# Mutating a minibinder against an HxlR-type helix-turn-helix protein

A tryptophan sits on one helix of the target, an HTH hxlR-type domain-containing protein, with arginines, lysines and a phenylalanine nearby. A 63-residue minibinder lays its first helix across this site.

Target sequence: MPTNTFQYCGLDVALEVLSGKWKPIILYHLFRNDAIRFTELWRSIPKVTKKVLLEQLKQLENDALIIREETPAFPPEVRYRISEKGRAMGPALEALEQWANTHATGAVEKMKGQKRLLIQAGTLPTEAH

Starting binder: ESLREQIEDTKQMIYADTEEYLDGLAENGGDDPEIRKAIYKNFLKDYNADTAELKRLIKEYLQ

Computed backbone of the complex, before any changes:
Amino acid sequence: MPTNTFQYCGLDVALEVLSGKWKPIILYHLFRNDAIRFTELWRSIPKVTKKVLLEQLKQLENDALIIREETPAFPPEVRYRISEKGRAMGPALEALEQWANTHATGAVEKMKGQKRLLIQAGTLPTEAH
Amino acid sequence: ESLREQIEDTKQMIYADTEEYLDGLAENGGDDPEIRKAIYKNFLKDYNADTAELKRLIKEYLQ
């Protein structure tokens, strides 16, 4: 291949970093909390298994978007918080959310309906605020 | 992902199962023994699966 290997742009890199079904949702929850326990985060995200959540968190940690903290107590309690680099993505994620609320309203409403049905069936914690 | 990493991940899952159980007892375990039994049964499902996985990984690592 004679092409330049440096044709990736910043957008391609940003989308790759956020690739994965759960990463934007994880970051959304971490923006709202100073630090959150693994099990609390898991309960806050409908339909994710603990194994998949851990895999997504490890990828976010490898990209330095989040920080994993482990308490010194036994058994250890694992918490996650947003890093400075991850917090800097906040405005971009807000812009994407605003675009979807304006230009993809059907898909947004469908997703809200699915969350509501799960909450009514008792499979998800209700939002406290 | 190395065997060592998989073992550490599975240990984290076991701790998470236990933490969820204790949280569930504190939040919903009250005076109703049937609720406590249901919480324990759900815990055992995850705990038994995760401990079996850990044993499998340790056997592979020691091979």
């Amino acid at each position: 291949m004679p092409t330049n290997t440096f044709q990736y742009c910043g957008l391609d890199v940003a989308l790759e970093v956020l690739s994965g079904k759960w990463k934007p949702i994880i970051l959304y929850h971490l923006f709202r909390n100073d630090a959150i326990r693994f099990t609390e985060l898991w309960r806050s995200i409908p339909k994710v298994t603990k194994k998949v959540l851990l895999e997504q968190l490890k990828q976010l940690e490898n990209d330095a978007l989040i920080i994993r903290e482990e308490t010194p107590a036994f058994p250890p309690e694992v918490r996650y918080r947003i890093s400075e680099k991850g917090r800097a993505m906040g405005p971009a994620l807000e812009a994407l959310e605003q675009w979807a609320n304006t230009h993809a309203t059907g898909a947004v409403e469908k997703m809200k309906g699915q969350k509501r049905l799960l909450i009514q069936a008792g499979t998800l914690p209700t939002e406290a605020h | 992902e190395s065997l060592r990493e998989q073992i550490e991940d599975t240990k984290q899952m076991i701790y998470a199962d236990t933490e969820e159980y204790l949280d569930g007892l504190a939040e919903n375990g009250g005076d109703d023994p049937e609720i406590r039994k249901a919480i324990y049964k759900n815990f055992l499902k995850d705990y038994n699966a995760d401990t079996a996985e850990l044993k499998r990984l340790i056997k592979e690592y020691l091979q």

Every structure and every change in binding here is computed, and none is measured. Each mutant is compared with its parent, the best design so far. Mutated residues belong to the binder, and the partners they touch belong to the target.

## E1Y/E19Y/D23Q

E1 forms a salt bridge with the target's K58, and D23 with R37 and R43. E19 pairs with R37 and hydrogen-bonds to T39.

In a word, the prediction is worse, and by a wide margin. The mutant has no reliable placement on the target. Removing three acids from a basic surface is a plausible cause.

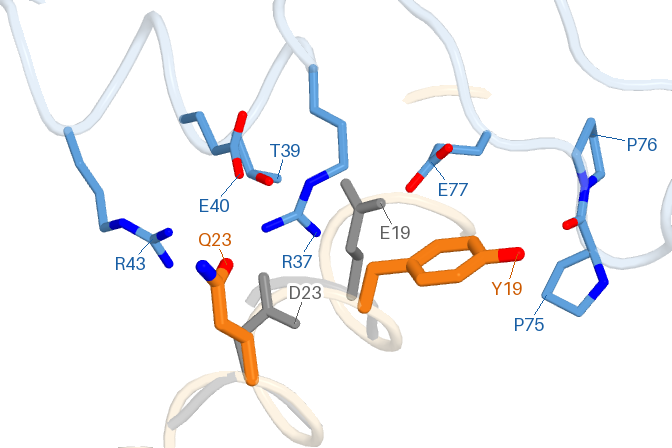
E19Y and D23Q laid onto the parent's pose near target R37, T39 and R43, with old side chains gray, new ones orange and target residues blue. Here and below, any dashes link polar atoms that lie close in one sampled model; the discussion ignores those that don't recur across predictions.

## E1D/E19M/E20K

E1 and E19 hold their salt bridges to target K58 and R37, while E20 rests against W42.

With these mutations, the modelled complex is far less stable. Its geometry is uncertain. Methionine cannot replace E19's charge, and the new lysine may be repelled by target R43 and K50.

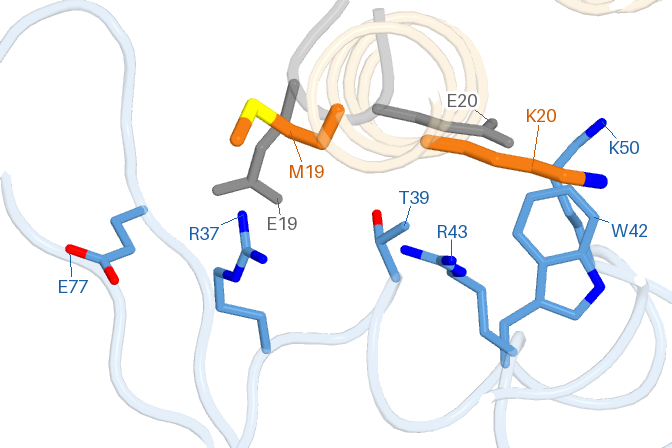
E19M and E20K near target R37, T39, W42 and R43.

## D46N

D46, on the binder's second helix, forms a salt bridge with target K50.

The model expects binding to hold about level. N46 only grazes K50, so this bridge seems dispensable, perhaps because binder D17 also pairs with that lysine. The parent stays.

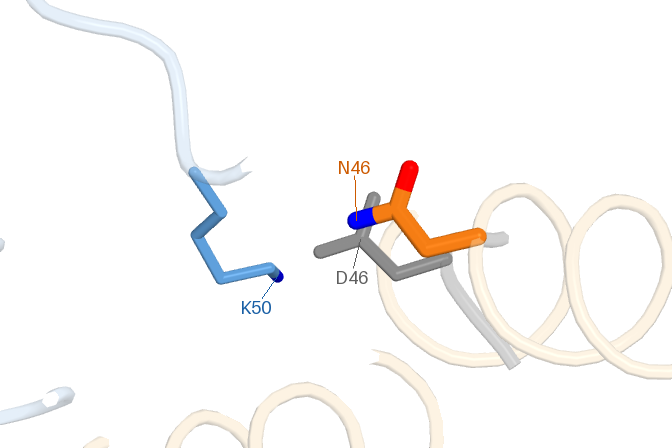
D46N beside target K50.

## Q12A/M13D/E20Y

Q12 hydrogen-bonds to target R68 and Y80 and touches V78. M13 lies against F38, K50 and L54, and E20 against W42.

This mutant is predicted to grip far less firmly than the parent. No dependable pose emerges. Aspartate at 13 would push a charge against nonpolar side chains, though the other mutations may share the blame.

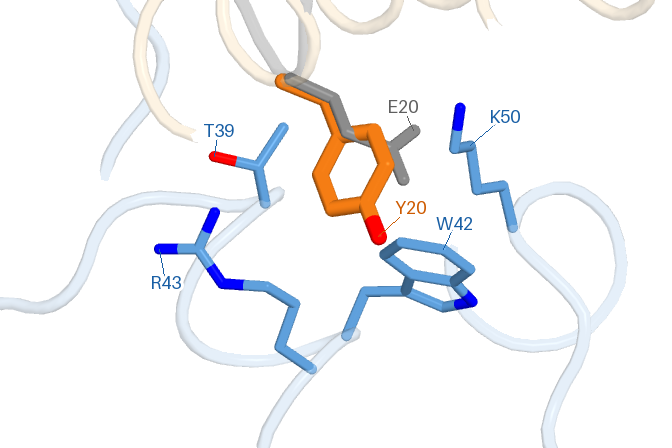
E20Y laid onto the parent's pose near target T39, W42, R43 and K50.

## M13I

M13 reaches target F38, K50 and L54.

Following M13I, the complex shows improved predicted binding. I13 gives up F38, keeps K50 and L54, and adds K51. Binder Q12 now touches L54, and binder A16 touches K50. The shorter, less flexible isoleucine probably lets the helix seat more snugly. This mutant becomes the parent.

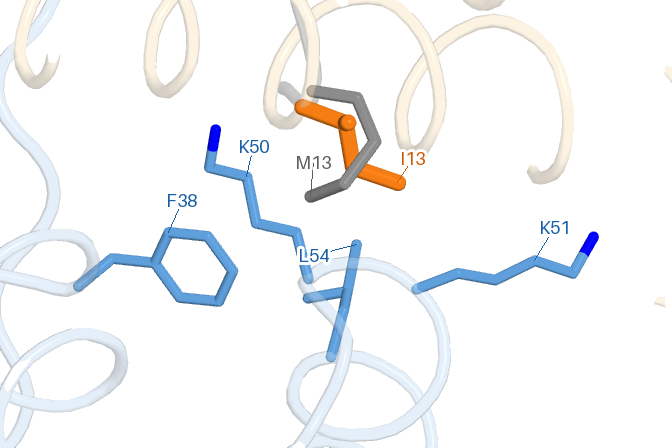
M13I among target F38, K50, K51 and L54.

## Q12F

Q12 touches target L54 and V78 and hydrogen-bonds to R68 and Y80.

Predicted affinity is essentially flat. F12 meets F38, L54 and V78, but both hydrogen bonds go, as does the contact between binder Y15 and target F74. The nonpolar gain may simply offset these losses. The parent keeps Q12.

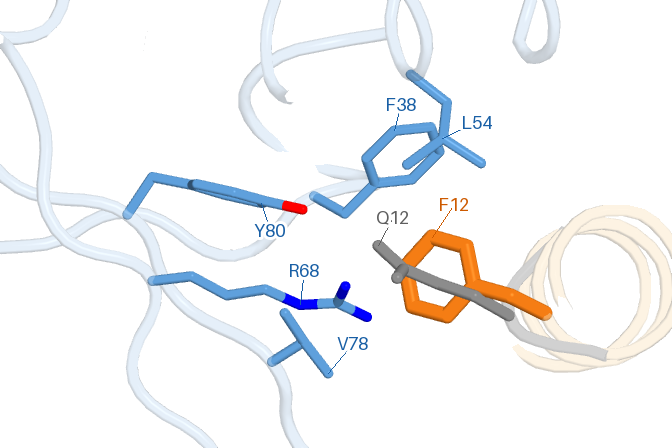
Q12F among target F38, L54, R68, V78 and Y80.

## D17N/E19F/E20N

In this parent, D17, E19 and E20 form salt bridges with target K50, R37 and R43, respectively. E19 also bonds to T39, and E20 touches W42.

The short verdict from the prediction is much worse. The binder finds no convincing position, plausibly because all three charge pairs vanish together.

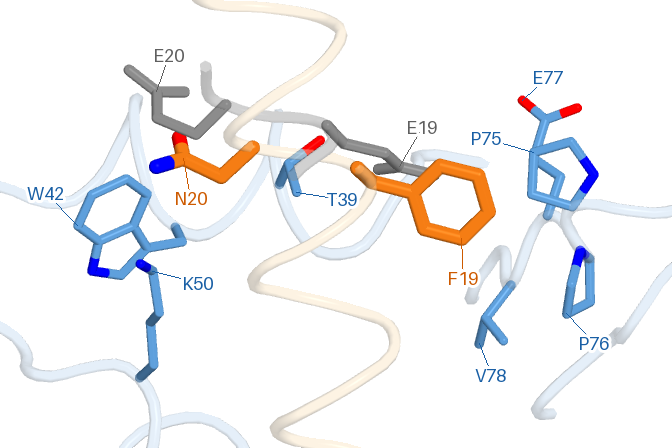
E19F and E20N near target T39, W42, K50 and E77.

## E1K/Y15S/E19Q

E1 pairs with target K58, and Y15 covers F74, P75 and P76 in a target loop. E19 holds R37 and T39.

Given these mutations, the complex is expected to be less stable. K1 pairs with E55 but sits near the like-charged K58. S15 makes just a hydrogen bond to the P76 backbone, Q19 trades its partners for P75, and binder A16 leaves K50. Losing the ring and losing the acid could each contribute.

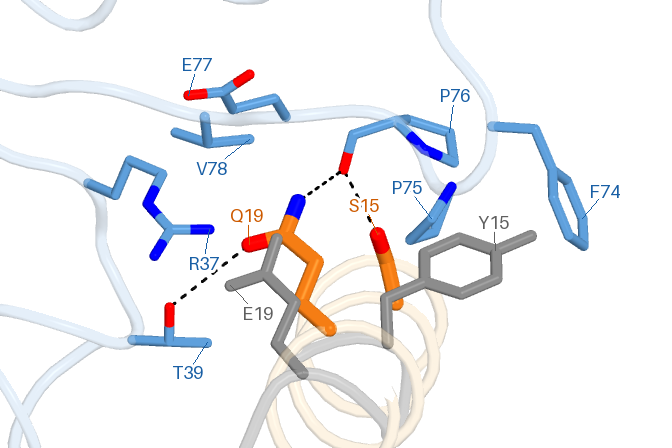
Y15S and E19Q near target R37, T39, F74, P75 and P76.

## Y15M/D17Y/E20R

Y15 lies on the target's F74–P76 loop, D17 pairs with K50, and E20 touches W42 and pairs with R43.

The model expects binding to fall steeply. It gives no trustworthy pose. Two acids disappear and an arginine arrives near target R43, a likely electrostatic mismatch.

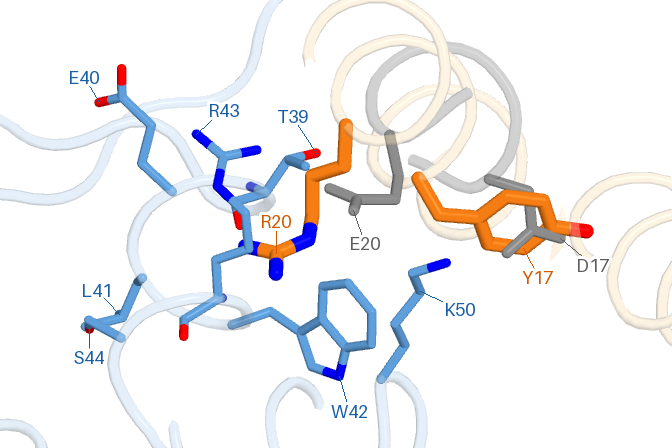
D17Y and E20R laid onto the parent's pose near target W42, R43 and K50.

## D9P/D17S/E19D

D9 touches target L54 and pairs with K58, D17 pairs with K50, and E19 holds R37 and T39.

The resulting binder has a far weaker predicted grip. Its placement is unresolved. Proline may distort the first helix, serine drops a charge, and the shorter aspartate may not reach E19's partners.

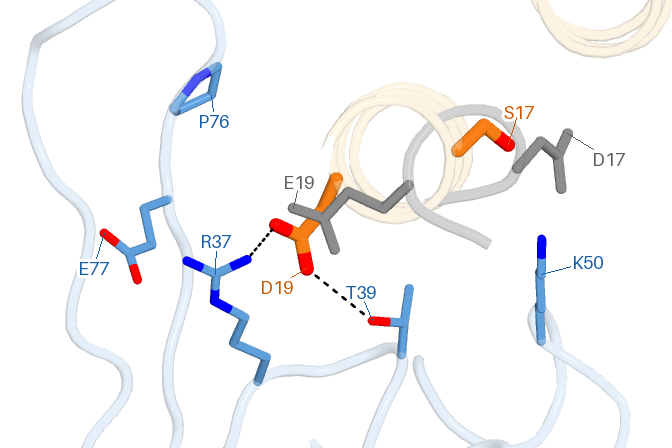
D17S and E19D near target R37, T39 and K50.

## D9E/E19V/E20S

D9, E19 and E20 pair with target K58, R37 and R43, and lean on L54, T39 and W42, respectively.

After these mutations, modelled binding is severely impaired. No clear pose is found. D9E preserves charge, so suspicion falls more on the acids removed at 19 and 20, though neither is tested alone.

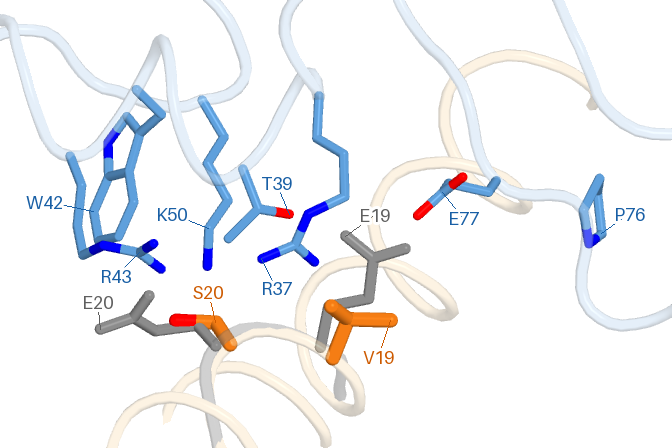
E19V and E20S laid onto the parent's pose near target R37, T39, W42 and R43.

## E20L/G24E/D32S

E20 touches target W42 and pairs with R43. G24 and the loop residue D32 have no steady partners.

Predicted affinity goes up. L20 lies against W42 and R43, while E24 and binder E27 form salt bridges with R43. S32 makes no steady contact. Binder D23 loses R43, both it and E27 sit near the target's acidic E40, and binder A16 leaves K50. The gain may come from covering the tryptophan with a nonpolar group while moving the charge pairing along the helix. All three mutations carry forward.

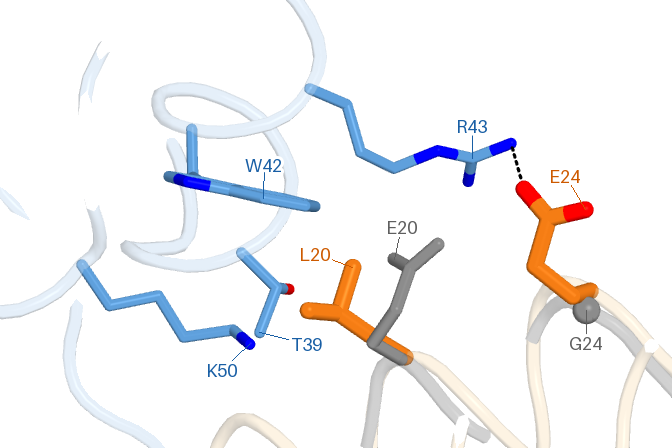
E20L and G24E near target T39, W42 and R43.

## E1Q/A16L/D23E

E1 pairs with target K58, A16 sits against F38, and D23 pairs with R37 while lying near E40.

In brief, the prediction is far worse. The mutant cannot be placed with any certainty. Leucine may be too bulky for the space beside F38, but the other mutations also alter salt-bridging residues.

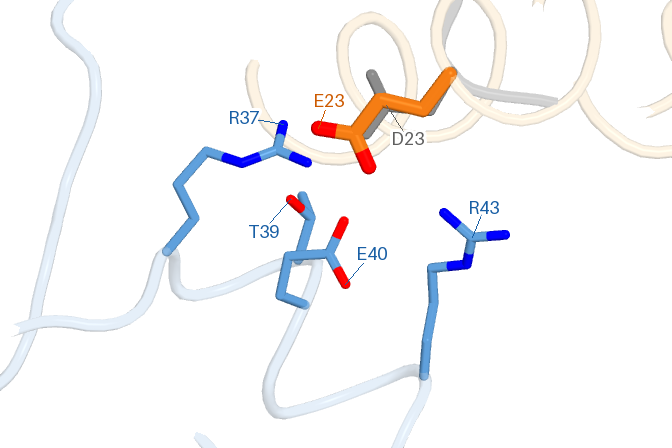
D23E laid onto the parent's pose near target R37, E40 and R43.

## Q12F with L20 and E24 present

Q12 still touches target L54 and V78 and bonds to R68 and Y80.

With Q12F, the complex is expected to be about as stable as before. The ring again exchanges hydrogen bonds for F38. Binder D9 loses its close packing with K58, while binder D23 and E27 are no longer near E40. The trade again appears even, and the parent stays.

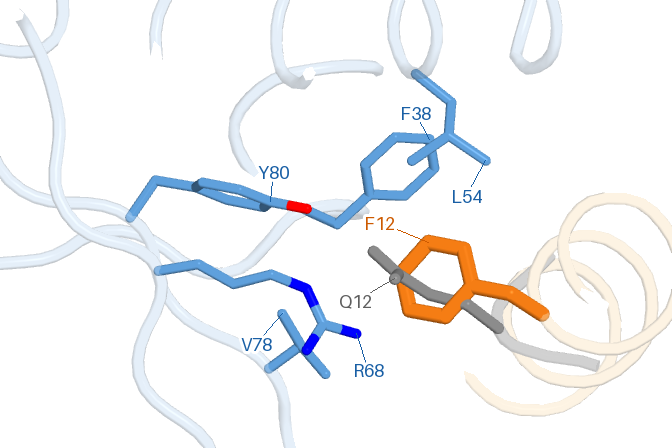
Q12F with target F38, L54, R68, V78 and Y80.

## Y15M

Y15 spans target F74, P75 and P76.

For Y15M, the model expects binding to drop. M15 reaches only P76. Binder D23 and E27 move clear of target E40, but this does not compensate. A flat ring probably suits the proline-rich loop better than a flexible chain does, which also fits the Y15S-containing mutant.

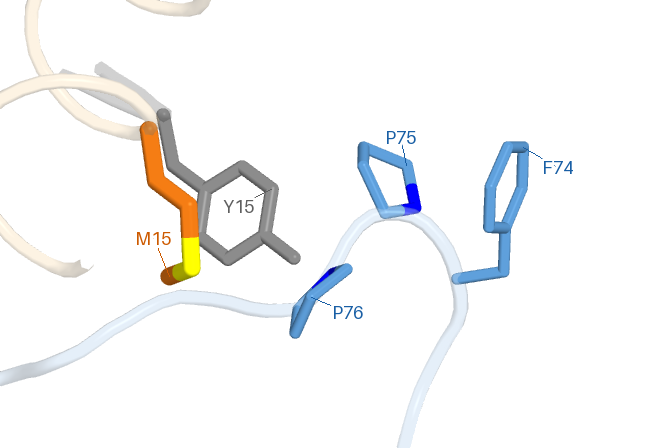
Y15M beside target F74, P75 and P76.

## Q12F/L20V/E24L

Q12 bonds to target R68 and Y80 and touches L54 and V78. L20 lies on W42 and R43, and E24 pairs with R43.

This mutant is predicted to grip more firmly than its parent. F12 meets F38, L54 and V78, V20 touches T39 and W42, and L24 lies along R43. Binder A16 regains K50, although binder D9 loosens against K58 and Y15 loses F74 and P76.

Q12F alone is neutral in both earlier tests, so the gain probably involves positions 20 and 24, or all three together. Leucine can cover the arginine's nonpolar stem while binder E27 still meets its charge. This mutant becomes the parent.

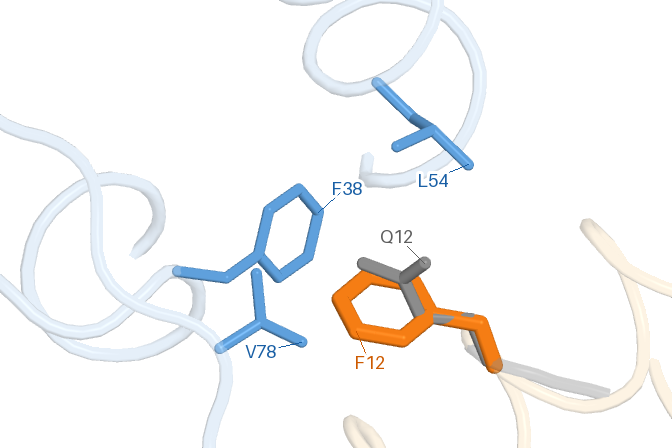
Q12F near target F38, L54 and V78, with the old binder laid onto the new pose.

## F12Y/L24M/I39K

F12 touches target F38, L54 and V78, and L24 lies along R43. I39, on the binder's second helix, just brushes L124.

Predicted affinity is sharply down. Y12 keeps F38 and V78 but loses L54, M24 stays on R43, and K39 has no steady partner. Binder V20 gains R43, while binder E19 loses its hydrogen bond to T39. A hydroxyl may fit poorly in the nonpolar patch, but these modest shifts do not fully explain so large a fall.

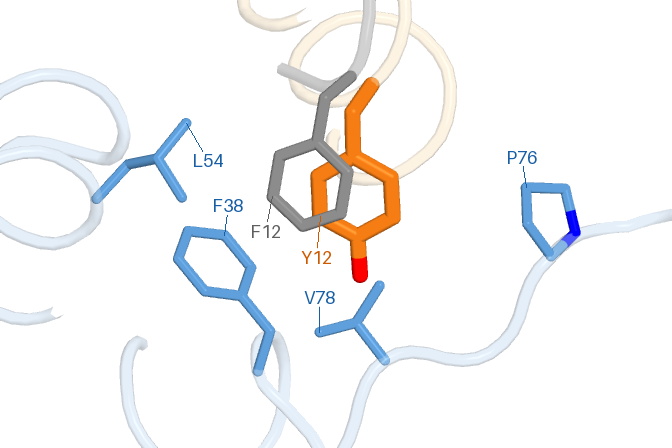
F12Y among target F38, L54, P76 and V78.

## The resulting design

The best design is the Q12F/L20V/E24L mutant, which differs from the start by Q12F/M13I/E20V/G24L/D32S. Its predicted binding is far better than the starting binder's, and its interface is modelled with confidence.

Final binder: ESLREQIEDTKFIIYADTEVYLDLLAENGGDSPEIRKAIYKNFLKDYNADTAELKRLIKEYLQ

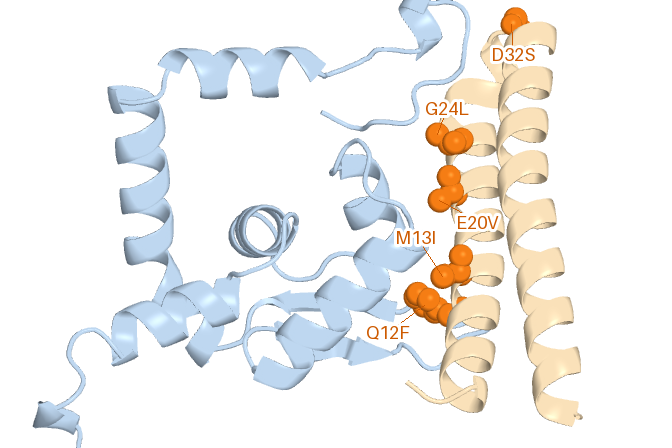
The whole final complex, with the target pale blue, the binder pale orange and side chains that differ from the start as orange spheres.

## What the predictions favor

The predictions favor a helix with a nonpolar stripe bordered by acids. Isoleucine at binder position 13, against target K50, K51 and L54, is the one improvement isolated to a single mutation. Phenylalanine at 12 fits F38, L54 and V78, although glutamine does about as well in direct comparisons. Small A16 sits by F38, and aliphatic residues at 20 and 24 cover W42 and the stem of R43. Tyrosine at 15 beats methionine, though its loop contacts fade in the final design.

Around this stripe, binder E5 and D9 pair with target K58, D17 with K50, E19 and D23 with R37, and E27 with R43. The bridge from binder D46 appears optional. Every mutant that replaces E19 fares worse, always alongside other mutations.

The combined mutants also argue, without isolating any one cause, against stripping several acids at once, or placing positive charge at 20, an acid at 13, bulk at 16 or proline in the binding helix.